# An antibody Fv against a STAS domain-containing protein from Spartinivicinus

The target sequence: MEAAGSHSGEVDVMTIMTTVTNDEVIIHLGKTFKSCDVAAFVEAYCKHSSSKRLIINLEKTEYISSSALGLFINLKNHLSGGPLRFINGSDFIKKLFSPTGLDERYFIEYAASA

The starting antibody, numbered sequentially along each chain: VH: QVQLVQSGAEVKKPGSSVKVSCKASGYTFGKYALHWVRQAPGQGLEWIGYIISGYDVIEYNQNFKDKATITADESTNTAYMELSSLRSEDTAFYFCARTGPGLKYWGQGTTVTVSS VL: DIQLTQSPSSLSASVGDRVTMSCKSSQSLMRWDKDKSPLAWYQQKPGKAPKLLIYWGYKLESGVPSRFSGSGSGTDFTLTISSLQPEDIATYYCHQNFQGSTFGGGTKLEIK

Backbone model:
Amino acid sequence: MEAAGSHSGEVDVMTIMTTVTNDEVIIHLGKTFKSCDVAAFVEAYCKHSSSKRLIINLEKTEYISSSALGLFINLKNHLSGGPLRFINGSDFIKKLFSPTGLDERYFIEYAASA
Amino acid sequence: QVQLVQSGAEVKKPGSSVKVSCKASGYTFGKYALHWVRQAPGQGLEWIGYIISGYDVIEYNQNFKDKATITADESTNTAYMELSSLRSEDTAFYFCARTGPGLKYWGQGTTVTVSS
Amino acid sequence: DIQLTQSPSSLSASVGDRVTMSCKSSQSLMRWDKDKSPLAWYQQKPGKAPKLLIYWGYKLESGVPSRFSGSGSGTDFTLTISSLQPEDIATYYCHQNFQGSTFGGGTKLEIK
């Protein structure tokens, strides 16, 4: 078994999980979402009809880099299936979206907290 | 406590430019959106744009995309708004304001007067 | 583009009166959390910066007198002053931050 995990080139093997419903594409982000994950996100998004509503599941997400946040802002008003939506945001996501005022600009559903 | 202190009044000639500053204190500067809003004499409030400097996010009102340039310097906790190619209709009070929710904290305003 | 239309544009009332003013949005500001509309109300006195009164469409900002209240959802929002005081002479603006960022044209409040 070859260490195909040569660390210099293996990160792009990661597959972003998606759930496709009638009119929605749900993209499930991992614990972190950084610039190195952007290519996989774009590929997952582009596989499906641009007329579908895009939903981003943040259930596991604890960090979003500035470049990744910029990606979401650039996508917001270019989606033909309606506004960009986030679901299951944790307290980590609240700490990102509240000070920036982005929770006023997106449809964001937070997870119930204890 | 949060404070936004703006630079002083400016008198400019048509065709020139002006750069208004907004120095912030009392919070983590780069993590909050900071907005620019103007108000011509006797008129209502008009949104120009905002910056979230820690995330390299800038958005403009479409009417100001070719007029205003918003920047920030995190080392001095200062935001800037530069207006180019000034015209008499750019005469206004210019405010910076921080989110929180709504626009909770406001600078004192900077008068920019454009006259020949 | 979301437009906010405030009415009336000016309003005159007596001290002690109940005062209401309207802000209508050209598009719904409803979120899945319908109690937290991205709509705020500001008071501005001549020569001063605006002062936040109400956020989320209904929530009173800290330090603002309880005679101020906000209500509404979707496209129709109302600011109410339950008993007008002399210091409430000002222009009142509504503001949305959901898509772009837009102020209404203002309601100028005067006391008879």

All structures and binding effects here are computed estimates, and it would take experiments to confirm them.

## The heavy-chain loops around target Pro99 and Thr100

We begin with heavy-chain Tyr55→Ile. In CDR-H2, this tyrosine rests against the target's Ser66, Leu69, Leu96 and Thr100. Predicted affinity decreases sharply, and the complex cannot be modelled reliably. Isoleucine is hydrophobic too, but probably lacks the reach and flat face to cover this helical patch. The starting design remains the parent, the best so far, on which we build each variant.

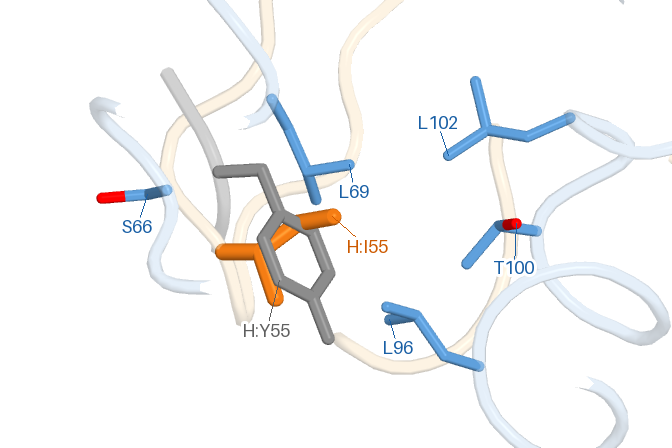
Heavy-chain Tyr55→Ile near target Ser66, Leu69, Leu96 and Thr100, with the old side chain gray, the new one orange and target residues blue. The close-ups each come from a single predicted structure, whose polar contacts are dashed; the text goes by what most predictions agree on, which may be fewer bonds.

Next is heavy-chain Thr99→Gly in CDR-H3, where threonine hydrogen-bonds to the backbone of target Pro99. The substitution is predicted to weaken binding, and the pose becomes uncertain. Glycine offers no side chain to bond with and may also loosen the loop.

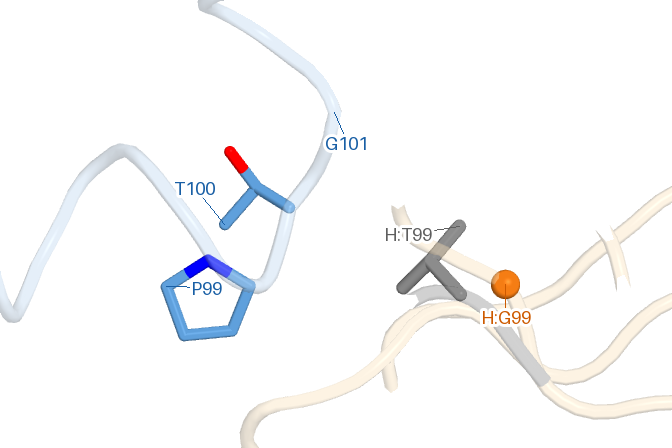
Heavy-chain Thr99→Gly beside target Pro99, Thr100 and Gly101.

Back in CDR-H2, heavy-chain Ile52→Val changes a residue that packs against target Thr100 and Leu102. This variant is predicted to bind worse. Valine keeps Thr100 but lets go of Leu102, and heavy-chain Tyr50 loses its hydrogen bond to target Arg105. Being one carbon shorter apparently leaves the space underfilled.

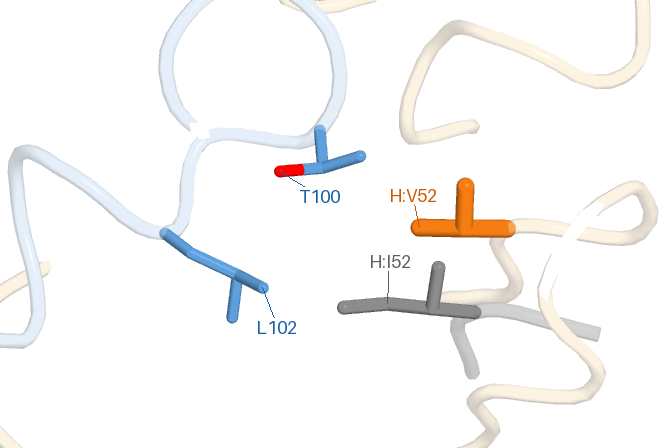
Heavy-chain Ile52→Val with target Thr100 and Leu102.

What about heavy-chain Ile52→Gln, at that same contact with target Thr100 and Leu102? Predicted affinity decreases steeply, with no dependable pose to inspect. A flexible, polar amide is probably a poor replacement for compact hydrocarbon here.

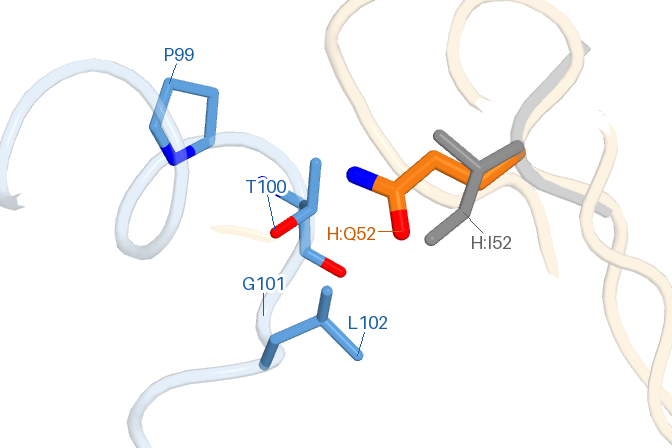
Heavy-chain Ile52→Gln, laid onto the parent's pose, with target Pro99, Thr100, Gly101 and Leu102.

## Both chains, from target Pro99 to Phe107

Now we pair heavy-chain Ala33→Gly / light-chain Asn97→Gln. The alanine, in CDR-H1, only grazes target Pro99 and Thr100. The asparagine, in CDR-L3, hydrogen-bonds to target Glu104 and Arg105 and packs against Glu104. Together they are predicted to weaken binding. Glycine gains a backbone hydrogen bond with Pro99, but glutamine merely brushes its partners. The longer amide may be out of register, although we cannot separate the two effects.

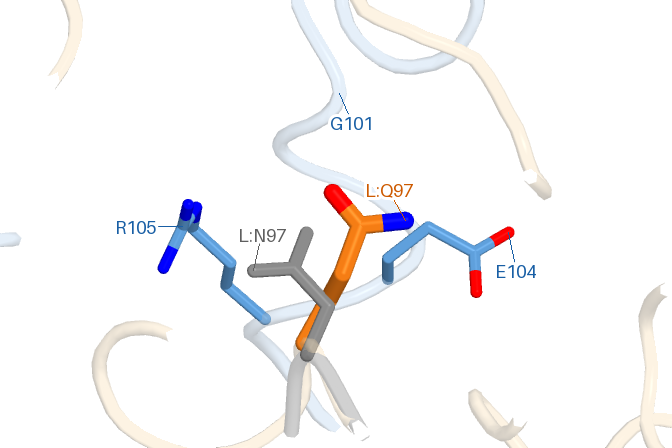
Light-chain Asn97→Gln near target Gly101, Glu104 and Arg105.

We return to the isoleucine lying against target Thr100 and Leu102, with heavy-chain Ile52→Leu. The variant is predicted to bind much worse, and its placement is unreliable. Leucine has the same atoms as isoleucine but branches farther from the backbone. Taken with valine and glutamine, this suggests that the site needs both isoleucine's early branch and its length.

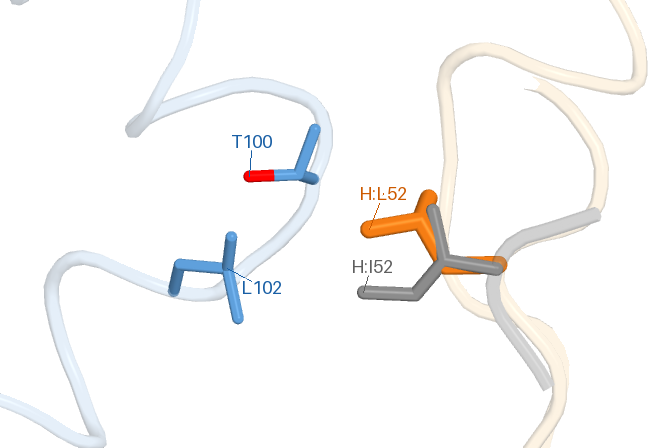
Heavy-chain Ile52→Leu next to target Thr100 and Leu102.

Consider light-chain Asn97→Asp / Phe98→His. Asn97 bonds to target Glu104 and Arg105, while Phe98 lies against Arg105 and Phe107 and bonds through its backbone to Lys76. We see a large decrease in predicted affinity and no trustworthy pose. Aspartate would put a negative charge beside Glu104, and histidine offers a smaller, more polar ring. Either could contribute.

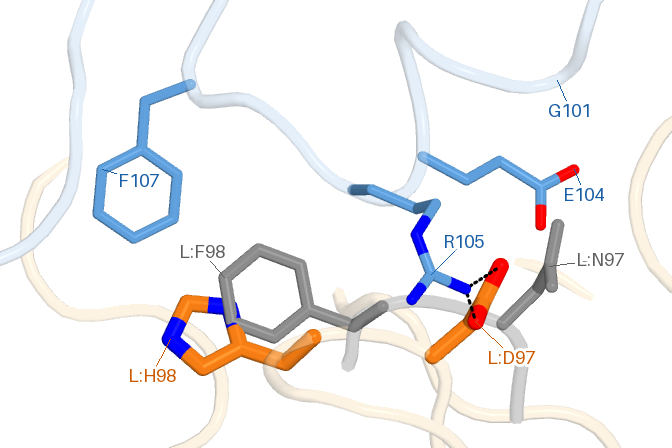
Light-chain Asn97→Asp / Phe98→His with target Gly101, Glu104, Arg105 and Phe107.

Heavy-chain Ala33→Asn enlarges the residue that sits just at the edge of target Pro99 and Thr100. This is predicted to weaken binding greatly, and the model settles on no convincing arrangement. There may simply be too little room, so a faint contact need not mean free space.

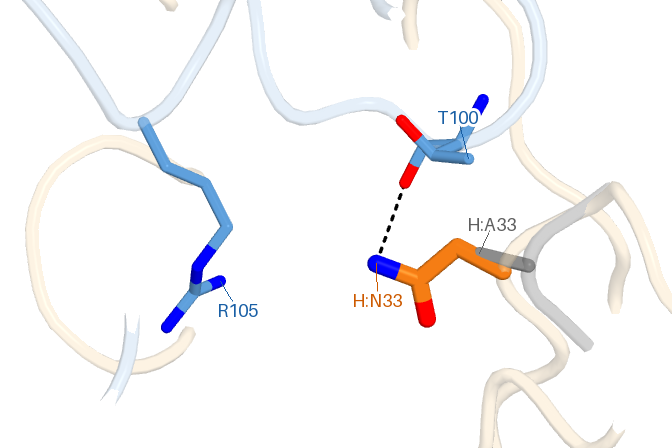
Heavy-chain Ala33→Asn near target Thr100 and Arg105.

With heavy-chain Thr99→His, we again replace the threonine bonded to the backbone of target Pro99. Predicted affinity increases. Histidine bonds to the backbone of target Ser98 and packs against Pro99, Gly101 and Glu104. Its ring seems to preserve polar anchoring while adding surface, whereas glycine supplied neither.

The surroundings adjust as well. Heavy-chain Ala33 gains a backbone bond to target Pro99, while heavy-chain Lys31 loses its bond to Thr100. Light-chain Arg31 shifts its packing from target Phe107 to Tyr106, and light-chain Trp32 reaches target Arg53. This variant becomes the parent.

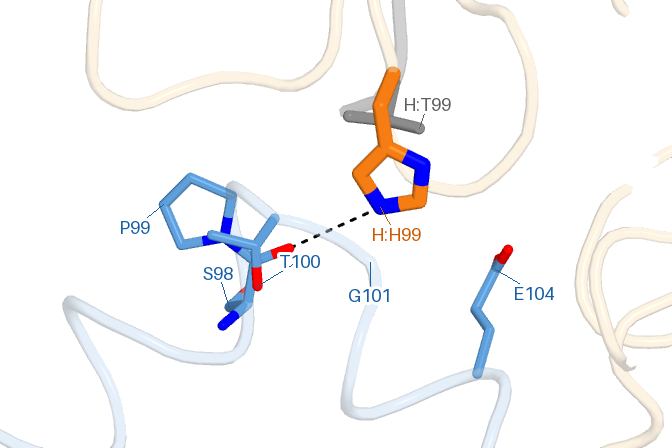
Heavy-chain Thr99→His among target Ser98, Pro99, Thr100, Gly101 and Glu104.

## The charged surface and the light-chain loops

On this parent we try heavy-chain Pro101→Leu / light-chain Asp33→Thr. The CDR-H3 proline skims target Glu104, and the CDR-L1 aspartate forms a salt bridge with target Arg85. The pair is predicted to bind worse. Neither new residue holds a steady contact. Heavy-chain His99 stops packing against target Pro99, and heavy-chain Gly102 loses its backbone bond to Glu104, despite some gains around Glu104 and Arg105. The missing charge, a reshaped CDR-H3, or both could be responsible.

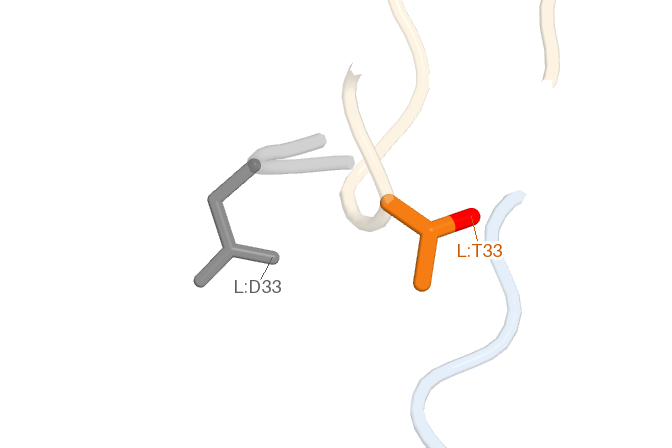
Light-chain Asp33→Thr, with the parent laid onto the new pose and no target residue near enough to draw.

Then comes heavy-chain Glu59→Thr / light-chain Asn97→Phe. The CDR-H2 glutamate makes a salt bridge with target Arg105, and the asparagine hydrogen-bonds to target Glu104. Predicted affinity decreases. Threonine only grazes target Asn74, and phenylalanine lies against Glu104 without bonding. Light-chain Pro38 and Phe98 also lose their packing on Glu104 and Arg105, respectively. These charged target residues probably need polar partners, though we cannot divide the cost between the substitutions.

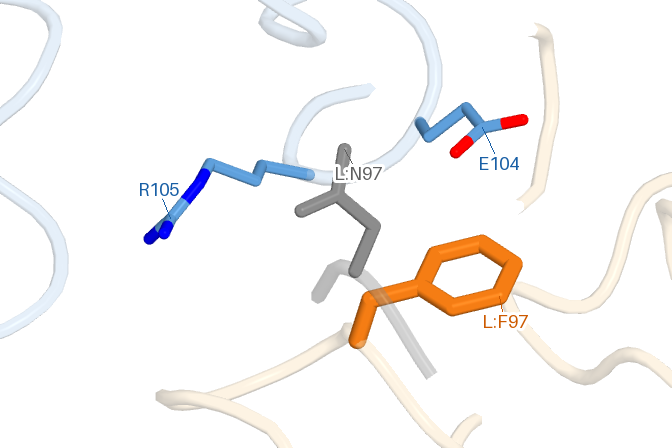
Light-chain Asn97→Phe beside target Glu104 and Arg105.

Staying nearby, we take heavy-chain Tyr50→Gln / light-chain Gly100→Gln. The CDR-H2 tyrosine hydrogen-bonds to target Arg105, which the CDR-L3 glycine scarcely reaches. The combination is predicted to strengthen binding. Both glutamines make only marginal contact with Arg105, Gln50 also brushes target Thr100, and heavy-chain Ala33 now packs against Thr100. These contacts do not really explain the gain. Removing the bulky ring might let the surfaces settle, but neither substitution is tested alone. We carry both into the new parent.

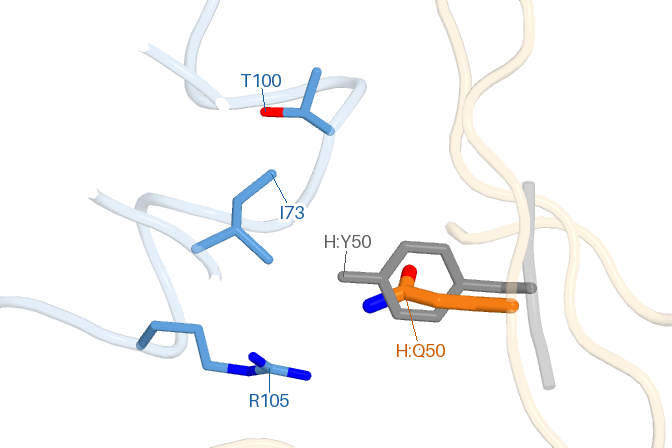
Heavy-chain Tyr50→Gln with target Ile73, Thr100 and Arg105.

Light-chain Phe98→Tyr adds a hydroxyl to a ring that now rests on target Arg105. The variant is predicted to bind better. The tyrosine packs against target Lys76 instead, and new contacts appear elsewhere: heavy-chain Val57 with target Leu69, light-chain Trp32 with Leu84, and light-chain Trp56 with Glu104. Heavy-chain Tyr55 gives up target Thr100. A full-sized ring with a polar tip may suit this lysine-lined edge and help reseat the antibody. This is now the parent.

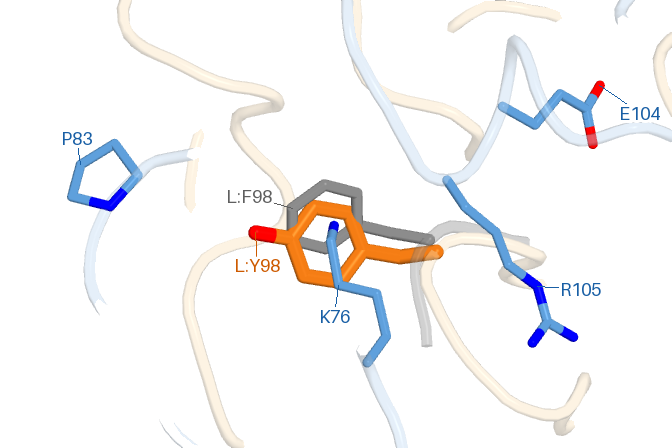
Light-chain Phe98→Tyr near target Lys76, Pro83, Glu104 and Arg105.

## CDR-H1 against target Pro99

Heavy-chain Tyr32→Phe removes the hydroxyl from a ring packed against target Pro99. Predicted affinity is essentially unchanged. Phenylalanine keeps the contact, so the hydroxyl appears dispensable. The parent stays, with its tyrosine.

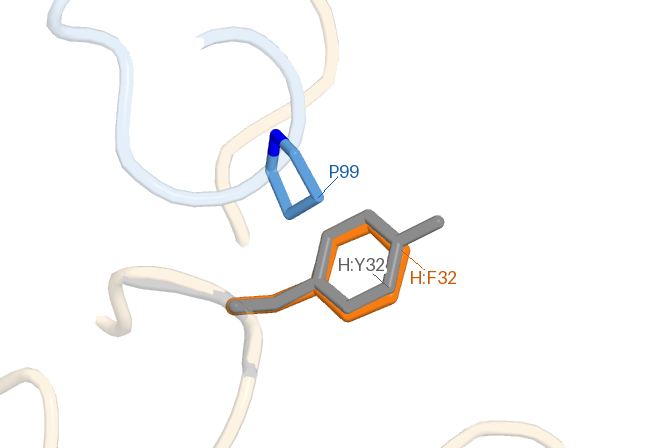
Heavy-chain Tyr32→Phe against target Pro99.

Heavy-chain Tyr32→Leu puts an aliphatic side chain at that same contact with target Pro99. It is predicted to weaken binding markedly. Leucine still touches the proline and heavy-chain Tyr55 regains target Thr100, but light-chain Arg31 and Trp56 stop packing against target Glu104. Aromatic faces stack well on proline, and that geometry may help hold the whole antibody in position.

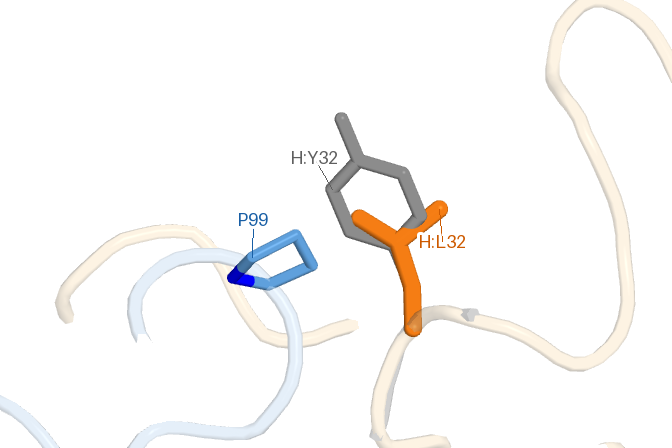
Heavy-chain Tyr32→Leu against target Pro99.

## The whole interface

The best design overall carries heavy-chain Tyr50→Gln / Thr99→His and light-chain Phe98→Tyr / Gly100→Gln. It is predicted to bind far better than the starting antibody, with a confidently modelled interface.

Its sequence: VH: QVQLVQSGAEVKKPGSSVKVSCKASGYTFGKYALHWVRQAPGQGLEWIGQIISGYDVIEYNQNFKDKATITADESTNTAYMELSSLRSEDTAFYFCARHGPGLKYWGQGTTVTVSS VL: DIQLTQSPSSLSASVGDRVTMSCKSSQSLMRWDKDKSPLAWYQQKPGKAPKLLIYWGYKLESGVPSRFSGSGSGTDFTLTISSLQPEDIATYYCHQNYQQSTFGGGTKLEIK

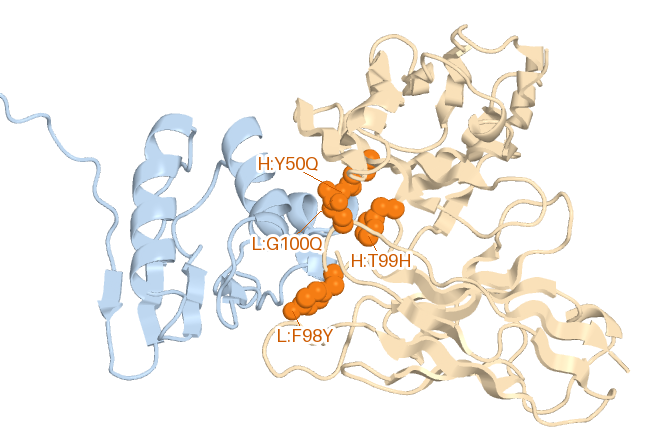
The whole final complex, with the target pale blue, the antibody pale orange and side chains that differ from the start as orange spheres.

So what does this target want? Around its Pro99 and Thr100, the predictions favor a close fit from the heavy chain: an aromatic ring at 32, a small alanine at 33, isoleucine at 52, and histidine at 99 to combine packing with a bond to the target's backbone. On the helical patch around target Leu69 and Leu96, they favor the broad ring of heavy-chain Tyr55, with Val57 alongside.

On the charged surface, the predictions favor keeping heavy-chain Glu59 opposite target Arg105, light-chain Asn97 opposite Glu104, and light-chain Asp33 near the target's arginines, where it ends up paired with Arg53. That evidence comes from paired substitutions, as does the preference for glutamines at heavy-chain 50 and light-chain 100. Tyrosine is favored at light-chain 98, against target Lys76. Light-chain Arg31 and Trp32 also spread widely over the target, though neither is varied here.

The predictions argue against trading the heavy-chain rings at 32 and 55 for aliphatic side chains, reshaping Ile52, crowding position 33 or stripping the side chain from 99. More tentatively, they discourage leaving the target's charged residues without polar partners.